The target is an endonuclease domain-containing protein from Geodermatophilaceae, and the binder is a nanobody (VHH). Residues are numbered sequentially along each chain as shown, not by an antibody scheme.

Target sequence: MRLLLHRSDLPTPTAQHRVLDARGRFVAIVDFAWPERRIALEYDGRWHGEPGQFAKDRARLNRLTAAGWRVLFVTAEDMRDPALLLRRIAAALAW

Starting binder sequence: DVQLQASGGGSVQAGGSLRLSCVASQNILSLYAMGWYRQVPGSQRERVALIYSDGTKYAGSVEGRFTISRDNAKNSIYLQMNNLKPEDSAVYYCRALKRYDYWGQGTQVTVSS

In silico complex, binder last:
């Protein structure tokens, strides 16, 4: 993921970015961020069958959304077509 | 660097139409996306329409009335604005995305009742 983004012509993201809410309080650390756009990109390698993990992930996503962030999830399958993945990221950054 | 030149603004009565144009200084196929934004004084700049390799997007307030298109040979995008309303009055800005955000100069659209 990091190498793909680095070699692209997309705006450069910040890795392991600390997201703060409007009051400066910690929300989460995200894999990659474009803070000026409030867009986070996360590699979703999570497996089904981890019941408590889905609830934690949803709560974290809700906190990020409440802080004004959009979160894009990238799966292993998405990495099989990097050109399409980059176009999807670009569409989110442009919007 | 990408330079963008927007044009086609003007005054029109409600229900009328205008077509905005934006010419890019380089091949628009090399850009990830292009689009139109608008701003009313005292408000934040808002998204209007976006065109990218996989499709288009529209703000809900303009969907069905506005159409974004591109002409790759002329390195241009267009915004066809139909059934214009007074609330569509704003300065319209062209935008392109690649390594950086690139913005054009605004073009004024004024819709009178």

The structures and the effects on binding described here were all computed, and none was measured.

## Step 1: S53Q + K57F + D101Y

With S53Q + K57F + D101Y in place, binding was predicted to rise, and the variant became the best design so far. Ser53 and Lys57 sat in CDR2, Asp101 in CDR3. Ser53 had made only marginal contact with the target's Arg87, whereas Gln53 lay against it. Position 57 kept its place against the target's Trp95, with an aromatic ring instead of a charged chain. Asp101 had formed a salt bridge with the target's Arg37. Tyr101 gave that up, but packed on Arg37 and Leu93 and hydrogen-bonded to the backbone of Leu93. Elsewhere, binder Arg47 and Arg95 each lost a hydrogen bond to the target's backbone. The added aromatic and nonpolar contact may have outweighed these losses, though the three substitutions were not separated.

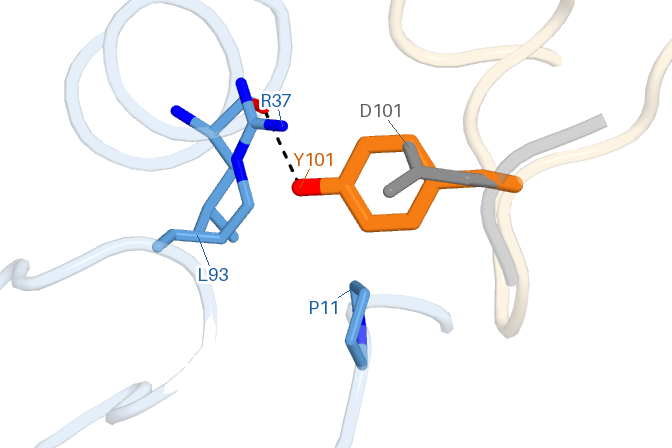
Close-up of D101Y with the target's Pro11, Arg37 and Leu93; the old side chain is gray, the new one orange and the target's residues blue. These views use one predicted model apiece and draw its polar contacts as dashes; a bond that most other predictions lack is treated as absent in the text.

## Step 2: Q53M + F57I + L97P

Introduced into the binder, Q53M + F57I + L97P gave an affinity that was predicted to be badly compromised, so the step 1 design was kept. Gln53 had rested on the target's Arg87 and Phe57 on Trp95, both from CDR2. Leu97, in CDR3, had filled a nonpolar patch made by the target's Pro11, Ala90, Leu93 and Ala94. The model found no reliable placement for the variant, so its new contacts cannot be described. Proline restricts the backbone, and a plausible inference is that L97P disturbed the CDR3 loop; the other two substitutions may have contributed.

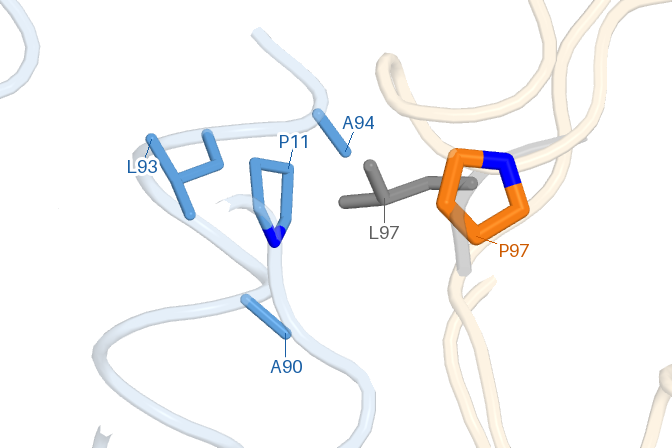
Close-up of L97P, laid onto the earlier design's pose, with the target's Pro11, Ala90, Leu93 and Ala94.

## Step 3: L50A + R95K

The pair L50A + R95K was likely a setback, and the best design so far was unchanged. Leu50, in CDR2, had packed on the target's Trp95, and the smaller Ala50 still touched it. Arg95, in CDR3, had packed on the target's Ala94 and hydrogen-bonded to its backbone, despite lying near the like-charged Arg37. Lys95 stayed near Arg37 but lost both contacts with Ala94. Binder Tyr37 also lost its hydrogen bond to the backbone of Ala94. In partial return, binder Arg47 regained one to the backbone of Trp95, and Phe57 reached the target's Ala91. The weaker hold on Ala94 probably mattered, but the cost cannot be divided between the two substitutions.

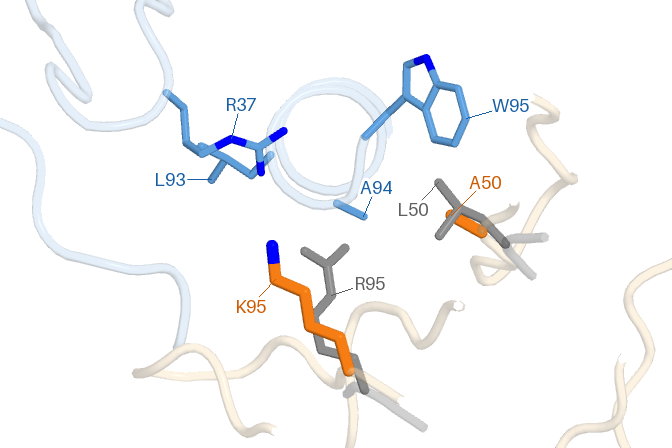
Close-up of R95K and L50A with the target's Arg37, Leu93, Ala94 and Trp95.

## Step 4: R95W + L97S + R99E

By the model's reckoning, the R95W + L97S + R99E variant was a far weaker binder than the best design so far, which was kept. All three positions lay in CDR3. Arg95 had held the backbone of the target's Ala94, and Leu97 had covered the nonpolar patch from Pro11 to Ala94. Arg99 had been the most connected of the three: its side chain hydrogen-bonded to the backbone of the target's Ser8 and Leu10 and to Thr12, while its backbone paired with that of Asp9. No trustworthy arrangement emerged for the variant. R99E placed a negative charge where the target presents Asp9, and repulsion there is a reasonable suspicion, although the step did not isolate it.

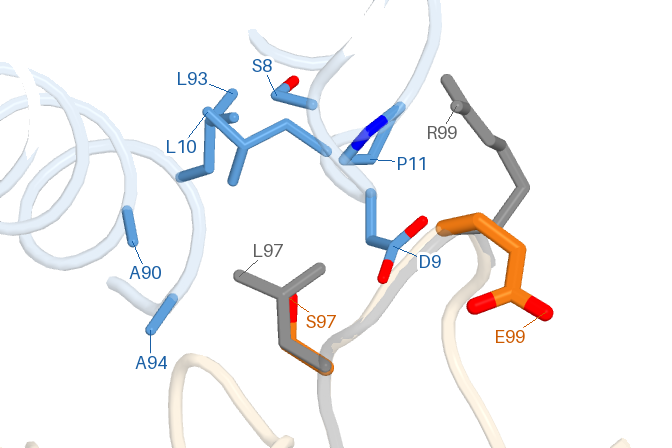
Close-up of R99E and L97S, laid onto the earlier design's pose, with the target's Ser8, Asp9, Leu10, Pro11, Ala90, Leu93 and Ala94.

## Step 5: F57E + K98R + R99S

The consequence of F57E + K98R + R99S for complex formation with the target was predicted to be a loss, and the best design so far stood. Phe57 had packed on the target's Trp95 from CDR2. In CDR3, Lys98 had rested on the target's Asp9, and Arg99 had bonded to the loop running from Ser8 to Thr12. The modelled pose of the variant was too uncertain to read contacts from. Serine is short and uncharged, so R99S probably could not replace arginine's reach along that loop; the shares of F57E and K98R remained unknown.

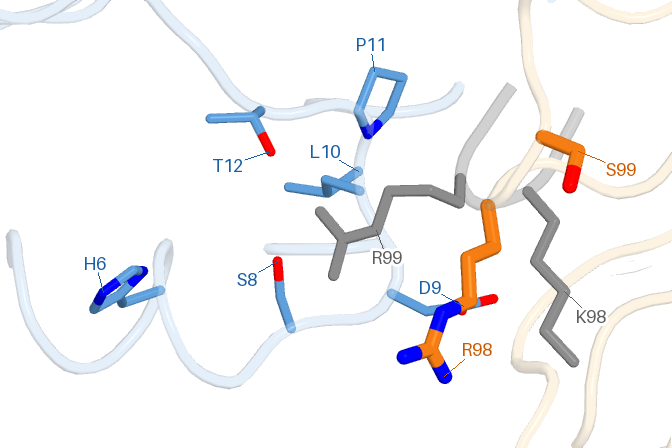
Close-up of R99S and K98R with the target's His6, Ser8, Asp9, Leu10, Pro11 and Thr12.

## Step 6: Q53F + K98R + Y101M

Once Q53F + K98R + Y101M was in the sequence, affinity was expected to be lower, and the variant was set aside. Gln53, in CDR2, had lain against the target's Arg87, and Lys98, in CDR3, against Asp9. Tyr101, also in CDR3, had packed on the target's Arg37 and Leu93 and hydrogen-bonded to the backbone of Leu93. What replaced these contacts could not be determined with confidence. Methionine has neither the ring nor the hydroxyl of tyrosine, which may explain part of the loss, but three positions had changed together.

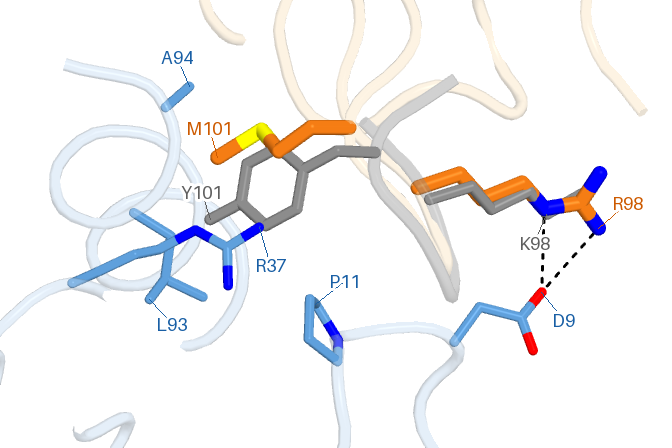
Close-up of Y101M and K98R with the target's Asp9, Pro11, Arg37, Leu93 and Ala94.

## Step 7: L50I + F57M + Y101R

With L50I + F57M + Y101R in place, binding was predicted to fall sharply, and the best design so far remained that of step 1. Leu50 and Phe57, both in CDR2, had packed on the target's Trp95. Tyr101, in CDR3, had covered the target's Arg37 and Leu93. The variant's own contacts could not be assigned. Y101R set a positive charge beside the target's Arg37, so repulsion is a likely contributor. L50I was a mild change of shape between two nonpolar side chains, and nothing here showed whether it helped or hurt.

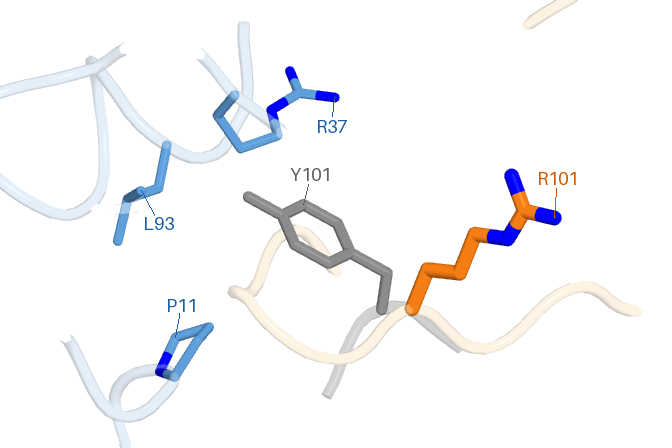
Close-up of Y101R, laid onto the earlier design's pose, with the target's Pro11, Arg37 and Leu93.

## Step 8: D54E + R99G

Introduced into the binder, D54E + R99G gave an affinity that was predicted to be severely compromised, and neither substitution was carried forward. Asp54, in CDR2, had formed a salt bridge with the target's Arg87. Glu54 kept the negative charge on a longer side chain. Arg99, in CDR3, had spread its hydrogen bonds over the target's Ser8, Leu10 and Thr12. Glycine has no side chain with which to make them, and that is the more probable source of the drop. The model gave no dependable pose to confirm it.

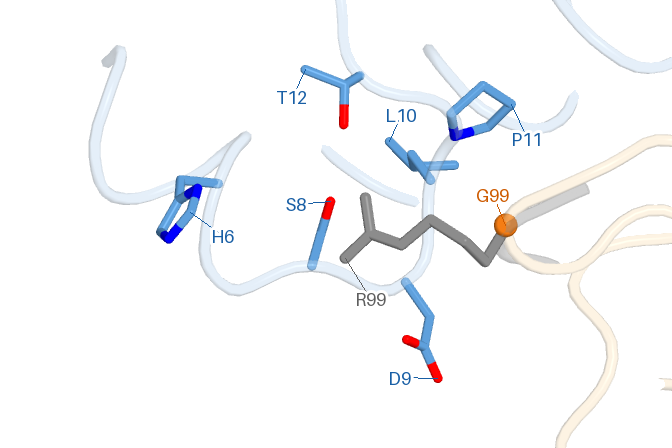
Close-up of R99G with the target's His6, Ser8, Asp9, Leu10, Pro11 and Thr12.

## Step 9: F57V + R95K

The pair F57V + R95K was likely a wash, and the design from step 1 was retained. Val57, in CDR2, still packed on the target's Trp95, as Phe57 had. Lys95, in CDR3, kept the hydrogen bond to the backbone of the target's Ala94, though not arginine's packing there. Binder Tyr37 and Arg47 both gained hydrogen bonds to the backbone of Trp95, and binder Asp54 packed on Arg87 in addition to its salt bridge. Both substitutions preserved the general character of the side chain, nonpolar at 57 and positive at 95, which probably accounts for the small net effect.

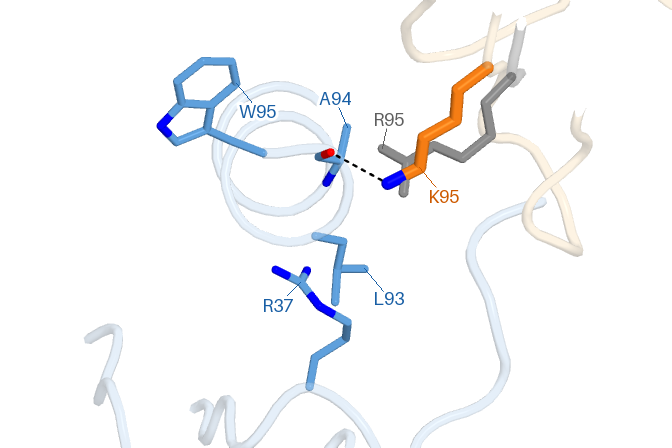
Close-up of R95K with the target's Arg37, Leu93, Ala94 and Trp95.

## Step 10: F57L + R99L + Y101F

By the model's reckoning, the F57L + R99L + Y101F variant was a far weaker binder than the best design so far, which was kept. Phe57 had packed on the target's Trp95 from CDR2. In CDR3, Arg99 had hydrogen-bonded along the target's Ser8 to Thr12 loop, and Tyr101 to the backbone of Leu93. No firm pose was obtained for the variant. Leu99 and Phe101 have no polar side-chain groups, so those hydrogen bonds could not be remade, a likely part of the cost.

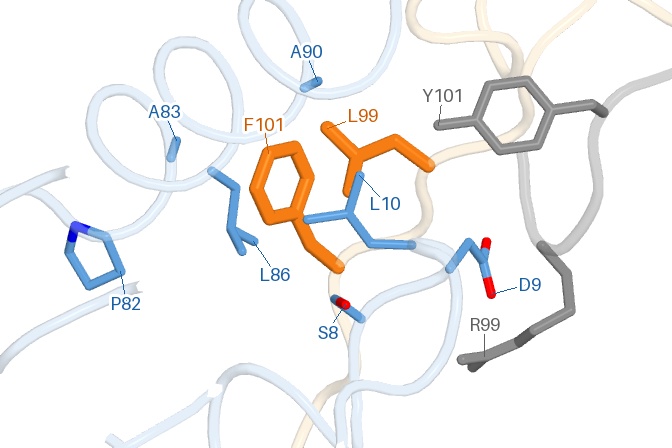
Close-up of R99L and Y101F, laid onto the earlier design's pose, with the target's Ser8, Asp9, Leu10, Pro82, Ala83, Leu86 and Ala90.

## Step 11: Y52W + F57M + K98D

The consequence of Y52W + F57M + K98D for complex formation with the target was predicted to be a large loss, and the variant was dropped. Tyr52 and Phe57, in CDR2, had packed on the target's Ala91 and Trp95 respectively. Lys98, in CDR3, had rested on Asp9. The variant's binding mode stayed unresolved. K98D turned a favorable pairing of charges into two negative charges near each other, which probably hurt, but the contributions of the CDR2 substitutions could not be excluded.

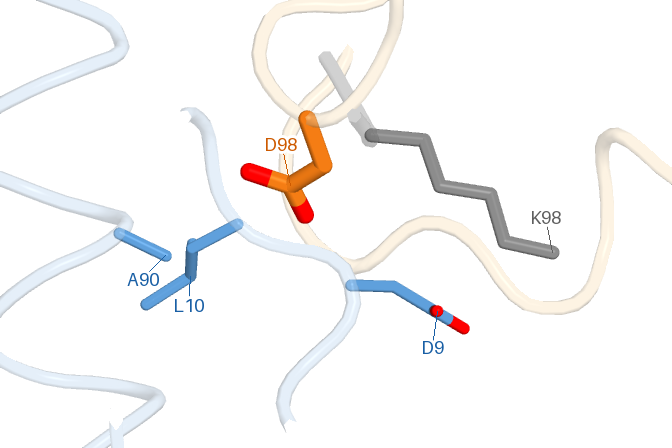
Close-up of K98D, laid onto the earlier design's pose, with the target's Asp9, Leu10 and Ala90.

## Step 12: Q53N + F57R + R99L

Once Q53N + F57R + R99L was in the sequence, affinity was expected to be much lower, and the best design so far was not replaced. In CDR2, Gln53 had lain on the target's Arg87 and Phe57 on Trp95; Asn53 was shorter, and Arg57 exchanged a ring for a charged chain. In CDR3, R99L removed the side chain that had bonded to the target's Ser8, Leu10 and Thr12. Leucine cannot form such hydrogen bonds, a probable reason for some of the fall. The new contacts themselves were not reliably modelled.

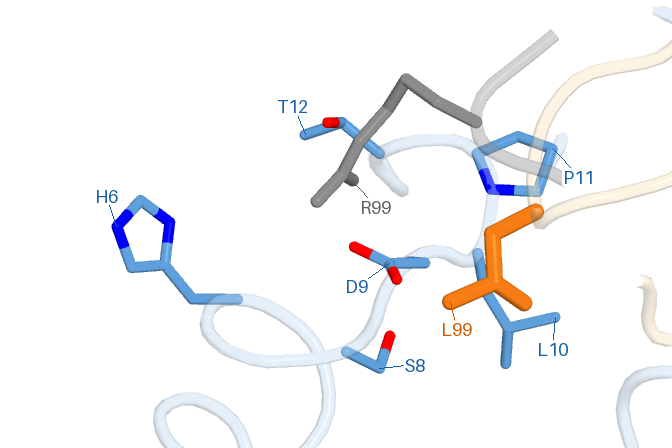
Close-up of R99L, laid onto the earlier design's pose, with the target's His6, Ser8, Asp9, Leu10, Pro11 and Thr12.

## Step 13: L50Y + F57I + K98G

With L50Y + F57I + K98G in place, binding was predicted to drop steeply, and the step 1 design was kept. Leu50 and Phe57 had shared the target's Trp95 from CDR2, while Lys98 had sat against Asp9 from CDR3. The model offered no convincing pose for the variant. Glycine removed both the bulk and the positive charge facing Asp9, a plausible weakness, but the larger Tyr50 and the ring-free Ile57 could equally have been involved.

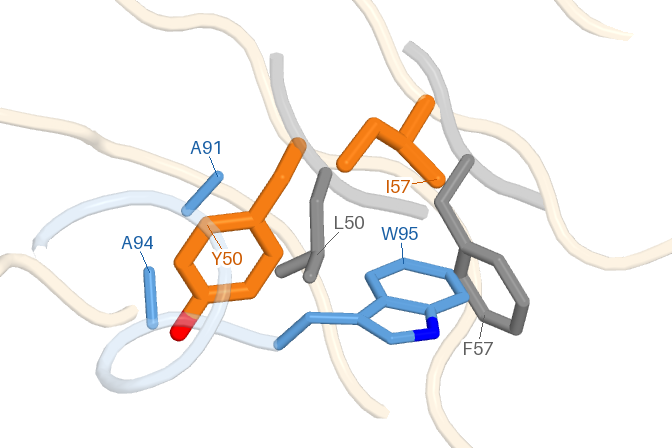
Close-up of L50Y and F57I with the target's Ala91, Ala94 and Trp95.

## Step 14: Y32N + L50I

Introduced into the binder, Y32N + L50I gave an affinity that was predicted to be improved, and the variant became the best design so far. Tyr32, in CDR1, had packed on the target's Asp9, Leu10 and Ala90. Asn32 was smaller but hydrogen-bonded to both the backbone and the side chain of Asp9, while still packing on Leu10. Ile50, in CDR2, packed on the target's Ala94 as well as Trp95, where Leu50 had touched only Trp95. A polar side chain facing Asp9 probably suited that spot, though the two substitutions were not tested apart.

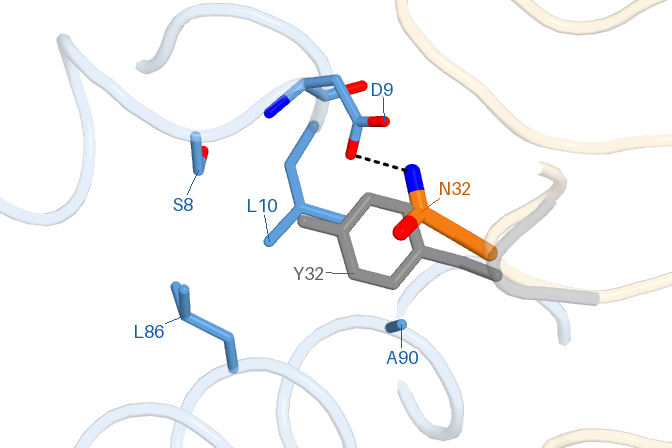
Close-up of Y32N with the target's Ser8, Asp9, Leu10, Leu86 and Ala90.

## Step 15: D54I + K98R

The pair D54I + K98R was likely a large setback, and the step 14 design was kept. Asp54, in CDR2, had packed on the target's Arg87 and formed a salt bridge with it, which isoleucine could not do. Lys98, in CDR3, had rested on Asp9, and Arg98 kept the positive charge. Without a credible pose for the variant, the contacts did not show which substitution was responsible, or why the predicted fall was so large.

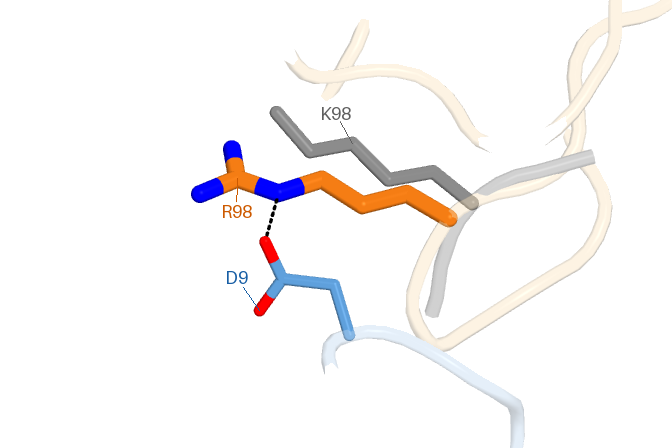
Close-up of K98R with the target's Asp9.

## Step 16: D54I + Y58F + K98R

By the model's reckoning, the D54I + Y58F + K98R variant was a far weaker binder than the best design so far, still that of step 14. It repeated the previous pair and added Y58F in CDR2, where Tyr58 had made only slight contact with the target's Trp95. Phe58 differed just by lacking the hydroxyl. Again no solid pose was available, and the cause was left open between the salt bridge lost at position 54 and the altered side chain at 98.

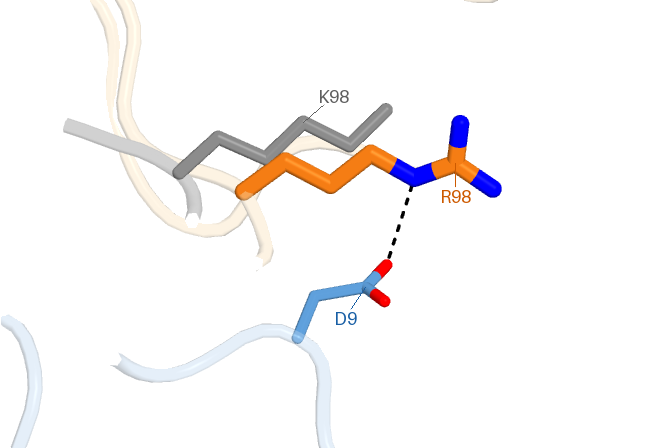
Close-up of K98R with the target's Asp9.

## Step 17: Y52T + D54I + R99K

The consequence of Y52T + D54I + R99K for complex formation with the target was predicted to be a gain, and the variant became the best design so far. In CDR2, the smaller Thr52 still packed on the target's Ala91. Ile54 gave up the salt bridge with Arg87 but packed on Arg87, Arg88 and Ala91. In CDR3, Lys99 kept the backbone pairing with Asp9 and the hydrogen bonds to the backbone of Leu10 and to Thr12, losing the one to Ser8. The wider nonpolar contact of Ile54 may have repaid the lost salt bridge. D54I had now appeared in a favorable combination, so it was not harmful in every setting.

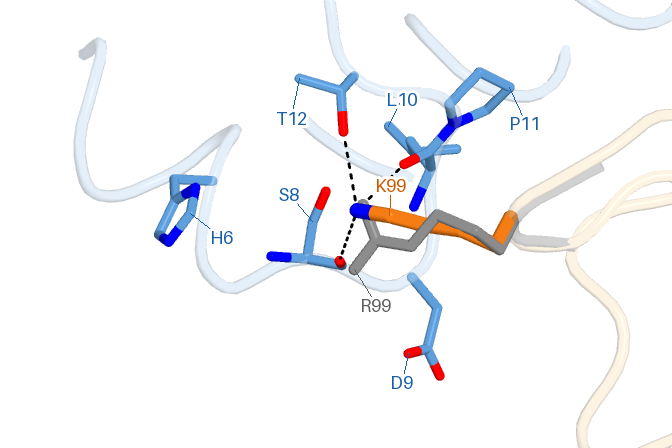
Close-up of R99K with the target's His6, Ser8, Asp9, Leu10, Pro11 and Thr12.

## Step 18: A59L + K99M + Y101F

Once A59L + K99M + Y101F was in the sequence, affinity was expected to be far lower, and the variant was rejected. Ala59, in CDR2, had only grazed the target's Trp95. In CDR3, Lys99 had hydrogen-bonded to the backbone of Leu10 and to Thr12, and Tyr101 to Arg37 and the backbone of Leu93. The variant's pose was not well defined. Methionine and phenylalanine cannot supply those side-chain hydrogen bonds, which probably explains part of the drop; the bulkier Leu59 may also have counted.

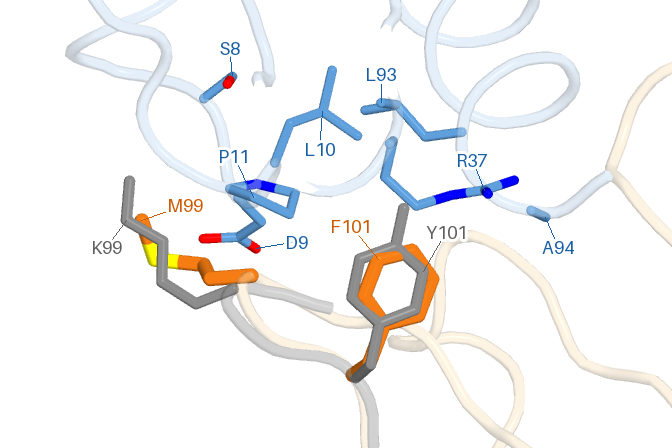
Close-up of K99M and Y101F, laid onto the earlier design's pose, with the target's Ser8, Asp9, Leu10, Pro11, Arg37, Leu93 and Ala94.

## The final design

The step 17 design was the best overall. It was predicted to bind far better than the starting nanobody, with moderate confidence in its modelled interface.

Final binder sequence: DVQLQASGGGSVQAGGSLRLSCVASQNILSLNAMGWYRQVPGSQRERVAIITQIGTFYAGSVEGRFTISRDNAKNSIYLQMNNLKPEDSAVYYCRALKKYYYWGQGTQVTVSS

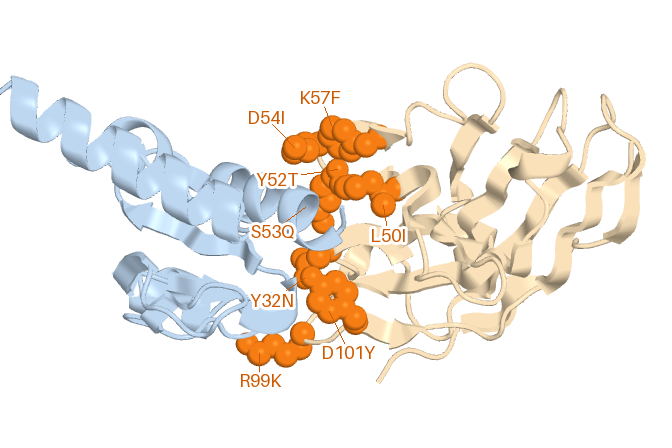
The whole final complex, with the target in pale blue, the binder in pale orange and the side chains that differ from the start as orange spheres.

## What this target wants from a binder

The predictions favored a binder that met the target's Ser8 to Thr12 loop with polar and positive side chains. Position 99 carried much of this contact. Arginine and lysine both served there, whereas every variant with Glu, Ser, Gly, Leu or Met fared worse, always alongside other substitutions. Lysine was the safest choice at 98, since Arg, Asp and Gly appeared only in losing combinations, though none was tested alone. Asparagine at 32 suited Asp9 in the one combination that contained it.

Around the target's Arg37 and Leu93, tyrosine at 101 was favored for combining a ring with a hydroxyl; Met, Arg and Phe all came with losses. Leucine at 97 matched the nonpolar patch of Pro11, Ala90, Leu93 and Ala94, and proline and serine there accompanied large drops. Position 95 accepted arginine, and lysine at little apparent cost in one of two pairings.

Against the target's Ala94 and Trp95, position 50 favored a branched nonpolar side chain, Leu or Ile, over Ala or Tyr. Phenylalanine was favored at 57, with valine about equal in its single trial; the other replacements there occurred only in losing groups. Near Ala91, Arg87 and Arg88, the best combination used Thr52, Gln53 and Ile54, but the benefit of each remained unproven. The clearest things to avoid were a negative charge facing Asp9, a positive charge at 101 beside Arg37, and the loss of hydrogen-bonding side chains at 99 and 101.